# Designing a minibinder against a NUDIX hydrolase

The target is a NUDIX family hydrolase from Lactobacillaceae.

Target sequence: MIDPVFGRKDPKLDYHTRIGAYGVIPDHSGARLLILQAPNHALFLPGGGVEEGETPEVTLARELLEEFGATVHVTQKLGKSSEYFYSHHRQTAYYHPATFFVCDQLAFVQDPLETFNTLMLMPIDLAIAELKRPTHRWAVAKWLANQPKR

Starting binder sequence: QRPPDWDTPAERARRKREVAKFERMLDDMEPALIEFMASQPDTSPEAQKRKAAMLADFRRKKKANLALLREATGFAR

The two are predicted to dock like this:
């Protein structure tokens, strides 16, 4: 199986690789997902960039503590997808391969270290429509397709 | 920089709809957050203080993020 690639590599650009790790984290009801809203209103799955010496699982755990003061239990490695994109804000082309996990048992255990993003609990169909990154939208759609029907 | 059609009625209407959409989204999130906090099993005084702080932080950011959006779209008060 081939991991999805979003966007198109421009051979004229020098791409900076940023490896990511993100979580699909349903709330207690299973009907909403934990989402971050950045101050510019963009919506993202919780997670971030893998730092030197980290596994993607460690990255996700660290980012959840920083962003929400929270811990989770990882239940599944959902898969990987990647994107080529240009950031006009940073004037930089990025190649962003990311690993996605499914998590449960969200618990708030401390104050967050980062306070500029807004915690959101979004219905699943709205998350699929509104998440900024196509890799994040793909992950939610893949997770939803794997859910038992009722 | 603003696009050349910024001041047309159609573009103004589109931006107004986007602001309304984000305002509804944020308004819908507040009761969802309250319900989620109520569902958490830890009922200690420390947990209750943390829940209150998280809700206060959400409300503060909701107000700030709407203000930024209104400014960026030309609907600042």

Every structure and outcome here is a computed prediction, with no laboratory measurement behind it.

## 1. E35R and K61R

What happens when the binder takes arginine at both E35 in helix 1 and K61 in helix 2? The pair is expected to hurt badly, so the starting design remains the parent, the best design so far. In the parent, E35 rests against target H28, while K61 lies along target F116, N117 and T118 and hydrogen-bonds to the backbone of T115 and N117. The mutant cannot be placed reliably on the target. Arginine's broad tip may fit that loop poorly, but either substitution could be responsible.

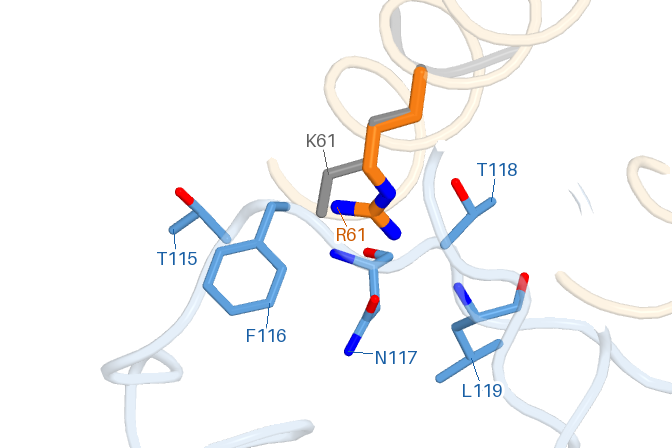
K61R laid onto the parent's pose, with the old side chain gray, the new one orange and target residues T115 to L119 blue. Throughout, dashed lines are the polar contacts of just the one model drawn; the text goes by what most predictions agree on, which may be fewer bonds.

## 2. F22M

Does helix 1 do better with a ring or a flexible chain at position 22? F22M is expected to help greatly, and this mutant becomes the parent. Both side chains lie against target H41, so the contacts alone do not explain the gain. Methionine may simply settle beside the histidine more easily than a rigid ring can.

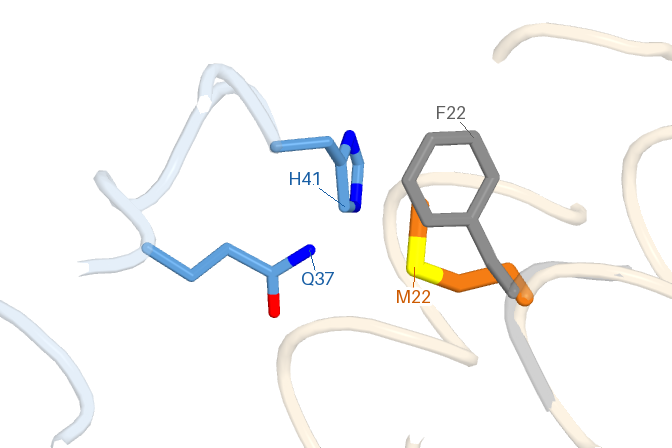
F22M with target Q37 and H41.

## 3. E35Y

How does an aromatic residue fare in place of E35? E35Y is expected to hurt, and the parent stays. Glutamate touches target H28, whereas tyrosine finds no lasting partner. Binder S39 also loses target H28, and binder A32 loses target L121, suggesting that this stretch of helix 1 sits less snugly.

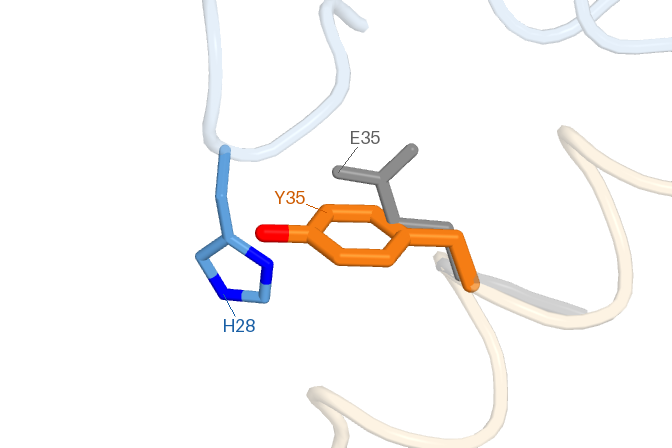
E35Y with target H28.

## 4. M54Y

What if M54, in helix 2, becomes tyrosine? This substitution is expected to hurt and is dropped. Methionine touches target F108. Tyrosine keeps that contact, reaches target F68, P112 and L119, and hydrogen-bonds to the F68 backbone. These additions do not account for the result, a reminder that more contacts need not make a better design.

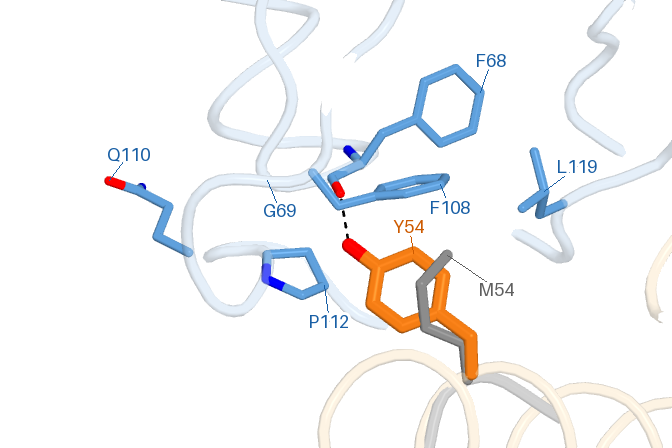
M54Y with target residues including F68, F108, P112 and L119.

## 5. K61H and N65S

Can helix 2 use shorter polar side chains, with K61H and N65S? Together they are expected to hurt severely, and neither is kept. In the parent, K61 reaches the backbone of target T115 and N117, while N65 hydrogen-bonds to target T118 and has a backbone hydrogen bond with target H41. No dependable arrangement emerges for the mutant. The shorter residues may fall short of their partners, though their effects cannot be separated here.

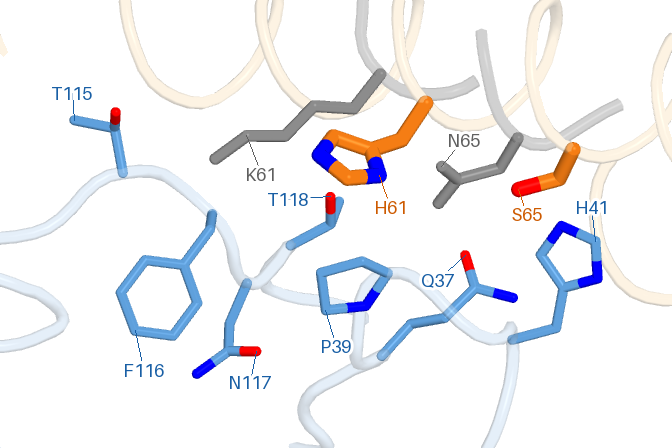
K61H and N65S with target residues including H41 and T115 to T118.

## 6. L33Q and F58K

What follows when each helix trades a hydrophobic residue for a polar one, through L33Q and F58K? The mutant is expected to hurt binding greatly, leaving the parent in place. Binder L33 normally nestles against target L119 and L121, and binder F58 covers target T118. With both replaced, the prediction finds no convincing complex. Burying an amide or a charge against this strand is probably costly, although neither substitution is tested alone.

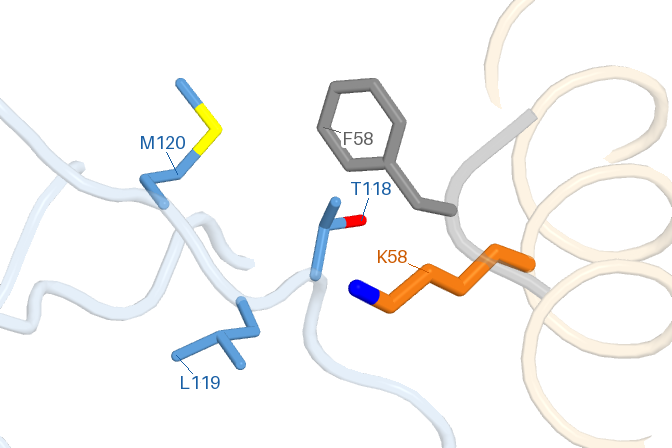
F58K laid onto the parent's pose, with target T118, L119 and M120.

## 7. M29W

How does tryptophan do at position 29 of helix 1? M29W is expected to hurt a great deal and is set aside. Methionine lies across target M120, L121 and M122. Tryptophan retains these, adds target L43 and hydrogen-bonds to the L121 backbone. Elsewhere, target M120 loses binder M25 and gains binder F58, while binder R50 reaches target V109. One reading is that the bulky ring forces the helices into a less favorable fit.

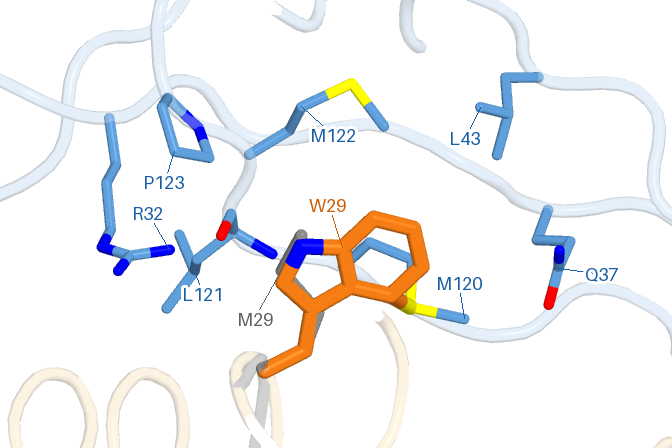
M29W with target residues including L43, M120, L121 and M122.

## 8. M29T

And how does threonine do at the same position? M29T is expected to help substantially, giving a new parent. Threonine gives up target M122, keeps M120 and L121, and hydrogen-bonds to the L121 backbone. Binder K21 now leans on target E130, binder M22 reaches target Q37, and binder Q40 bonds to the backbone of target L106, although binder M25 loses target M120.

Tryptophan also bonds to the L121 backbone, so that bond cannot be the whole explanation. Threonine's likely advantage is making it with a small side chain that lets the helix sit close to the strand.

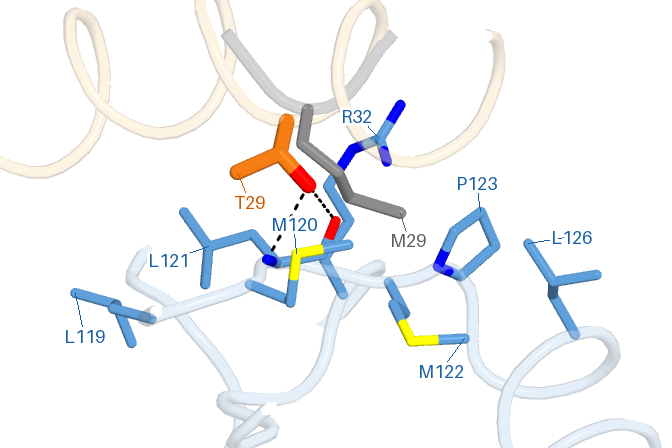
M29T with target residues including M120, L121 and M122.

## 9. L68Q

Does it matter if L68, in helix 2, becomes glutamine? L68Q is expected to make little difference, and the parent is retained. Leucine only grazes target H41, and glutamine only grazes target P39 and H41. Binder M22 loses target Q37, and binder N65 loses its backbone hydrogen bond with target H41, at no evident cost. Position 68 seems to lie on a tolerant rim.

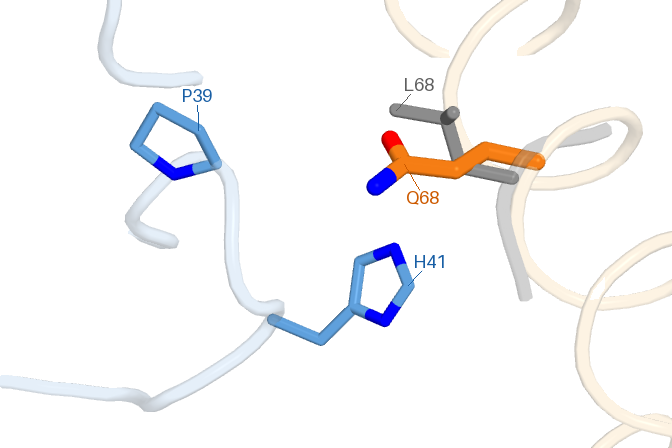
L68Q with target P39 and H41.

## 10. N65M and L68Q

What if N65M accompanies L68Q in helix 2? The combination is expected neither to help nor to hurt, and is not carried forward. Binder N65 hydrogen-bonds with target Q37, H41 and T118; methionine replaces those bonds with packing against the same residues, while binder Q68 touches H41. Since L68Q alone is also neutral, the asparagine's bonds appear replaceable. That casts some suspicion on K61H in mutant 5, although serine may lack the bulk to compensate as methionine can.

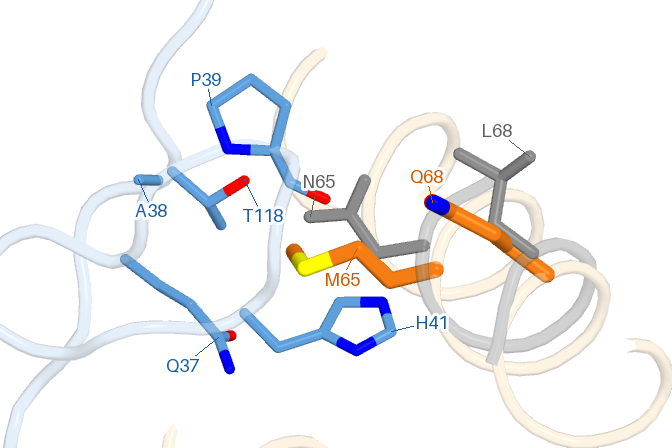
N65M and L68Q with target residues including Q37, H41 and T118.

## 11. F36L and A72E

What comes of pairing F36L in helix 1 with A72E in helix 2? The pair is expected to help, and both substitutions enter the parent. Leucine keeps phenylalanine's contacts with target H28, L106, F108 and L121 while releasing D27 and L34. Glutamate hydrogen-bonds to target H41, where alanine had no stable partner. Binder Q40 gains target A107 and binder L68 settles against target H41, while binder N65 loses its backbone bond there. The benefit could come from leucine's fit, the new hydrogen bond or both.

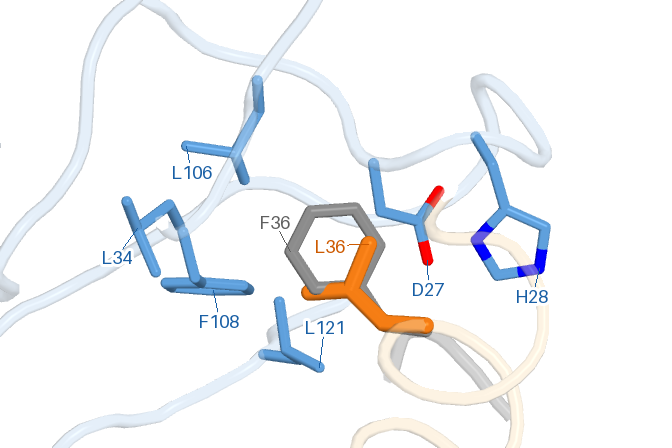
F36L with target D27, H28, L34, L106, F108 and L121.

## 12. L68M

Would methionine change anything at binder position 68? L68M is expected to leave binding much as it is, so leucine stays. The parent's leucine rests on target H41, whereas methionine merely brushes target P39 and H41. As with glutamine, little seems to depend on this side chain.

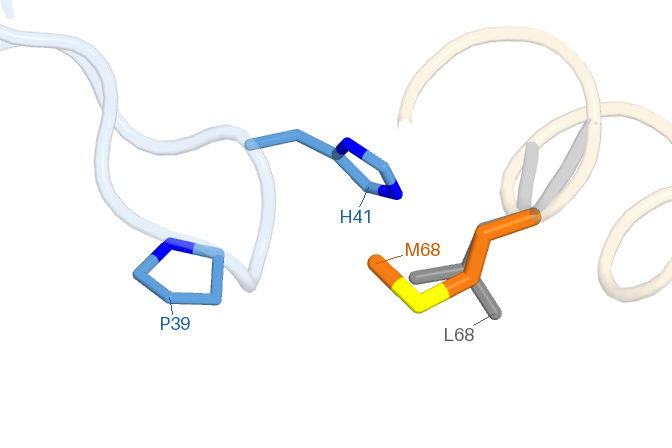
L68M with target P39 and H41.

## 13. L36P

What does proline do at position 36 of helix 1? L36P is expected to hurt sharply and is rejected. Leucine's contacts with target H28, L106, F108 and L121 all disappear. Binder S39 loses target H28 and binder Q40 loses target L106 and A107, though binder M37 picks up target F108. Proline lacks the backbone NH that a helix uses for hydrogen bonding, so it probably distorts this turn as well as vacating the patch.

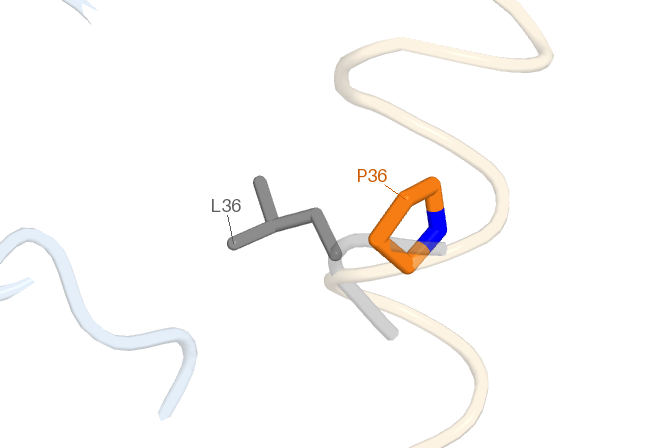
L36P, with the parent binder laid onto the mutant's pose.

## 14. Q40L

How about leucine for Q40, in the loop between the binder's helices? Q40L is expected to be roughly neutral, and the parent is unchanged. Glutamine touches target A107 and F108 and hydrogen-bonds to the backbone of L106 and F108; leucine only rests against F108. Binder R50 gains target F108, and binder M22 loses target H41. Hydrophobic packing may offset the missing bonds, or those bonds may contribute little.

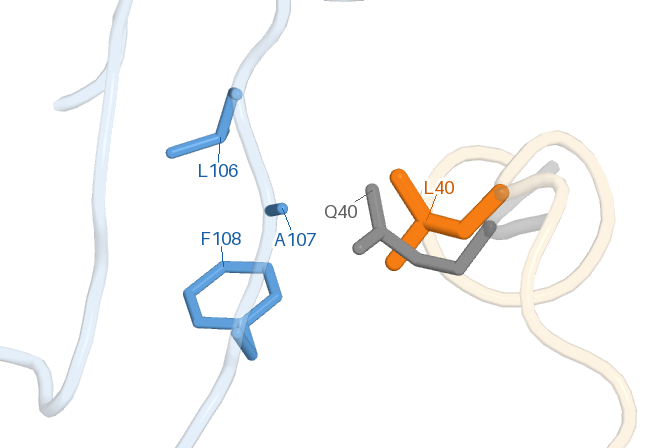
Q40L with target L106, A107 and F108.

## 15. T29L and A32D

Where do T29L and A32D, a turn apart in helix 1, take the design? They are expected to hurt heavily, and both are discarded. Leucine touches target M120 and M122 but lacks threonine's bond to the L121 backbone. Aspartate keeps alanine's contacts with target R32 and L121 and adds a salt bridge to R32. Binder M37 gains target F108, but binder K21, M22 and L33 lose their packing against target E130, H41 and L121, respectively.

A larger residue at 29 may push the helix away, consistent with methionine and tryptophan both trailing threonine. A charge beside target L121 could also be to blame.

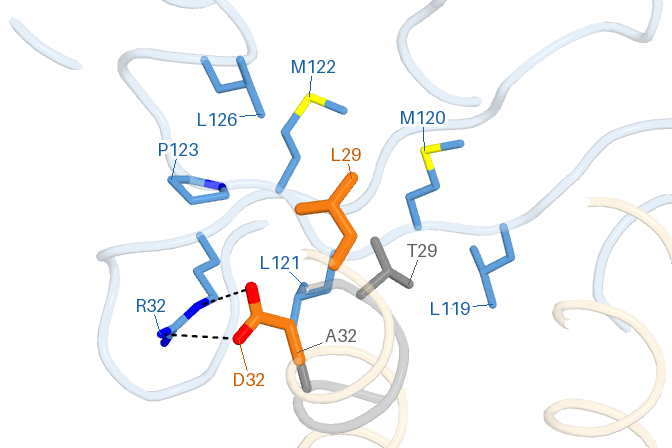
T29L and A32D with target residues including R32, M120, L121 and M122.

## 16. L36K

Can lysine stand in for L36 in helix 1? L36K is expected to hurt badly, so the parent stands. Leucine sits among target H28, L106, F108 and L121, while the lysine mutant has no trustworthy placement. This largely hydrophobic patch accommodates phenylalanine and leucine, and probably penalizes a buried charge.

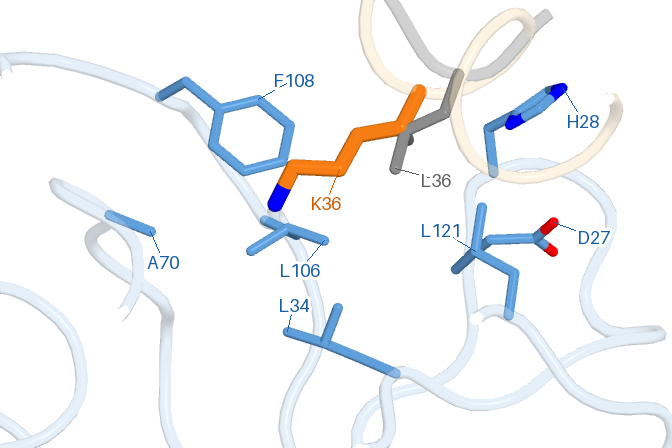
L36K laid onto the parent's pose, with target residues including H28, L106, F108 and L121.

## What the target asks of a binder

The best design overall carries F22M, M29T, F36L and A72E. It is predicted to be far better than the start, and its interface is modelled with confidence.

Final binder sequence: QRPPDWDTPAERARRKREVAKMERMLDDTEPALIELMASQPDTSPEAQKRKAAMLADFRRKKKANLALLREETGFAR

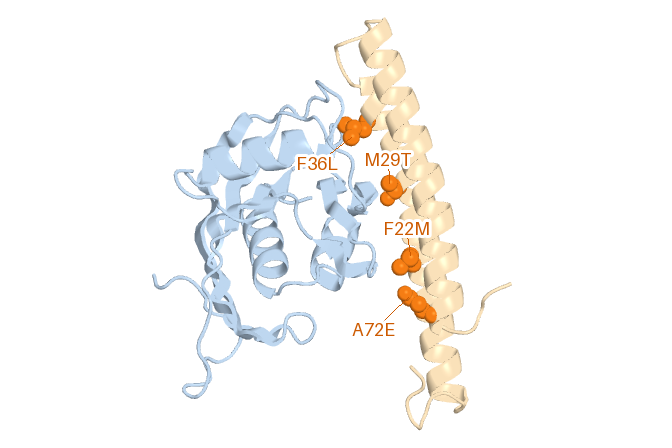
The whole final complex, with the target pale blue, the binder pale orange and the side chains that differ from the start as orange spheres.

The predictions favor a mostly hydrophobic helix 1 lying along the target strand from L119 to M122, using binder M25, L26, A32 and L33. Within that face they prefer a small hydrogen-bonding threonine at 29, a hydrophobic residue at 36 against target L106, F108 and L121, and methionine over phenylalanine at 22.

Polar contacts surround this core in the model: binder K21 pairs with target E130, binder K61 meets the backbone of target T115 and N117, and binder E72 bonds to target H41. Binder E35 and M54 both do better than tyrosine. Keeping binder L33, F58, K61 and E72 also looks sensible, although that evidence comes only from paired substitutions. Binder positions 40, 65 and 68 allow some freedom, accepting leucine, methionine, and glutamine or methionine, respectively.

The predictions disfavor bulk at binder position 29, proline or lysine at 36, and polar residues at 33 and 58 together. Across these mutants, they appear to reward a side chain whose size and chemistry suit its site more than one that simply touches more of the target.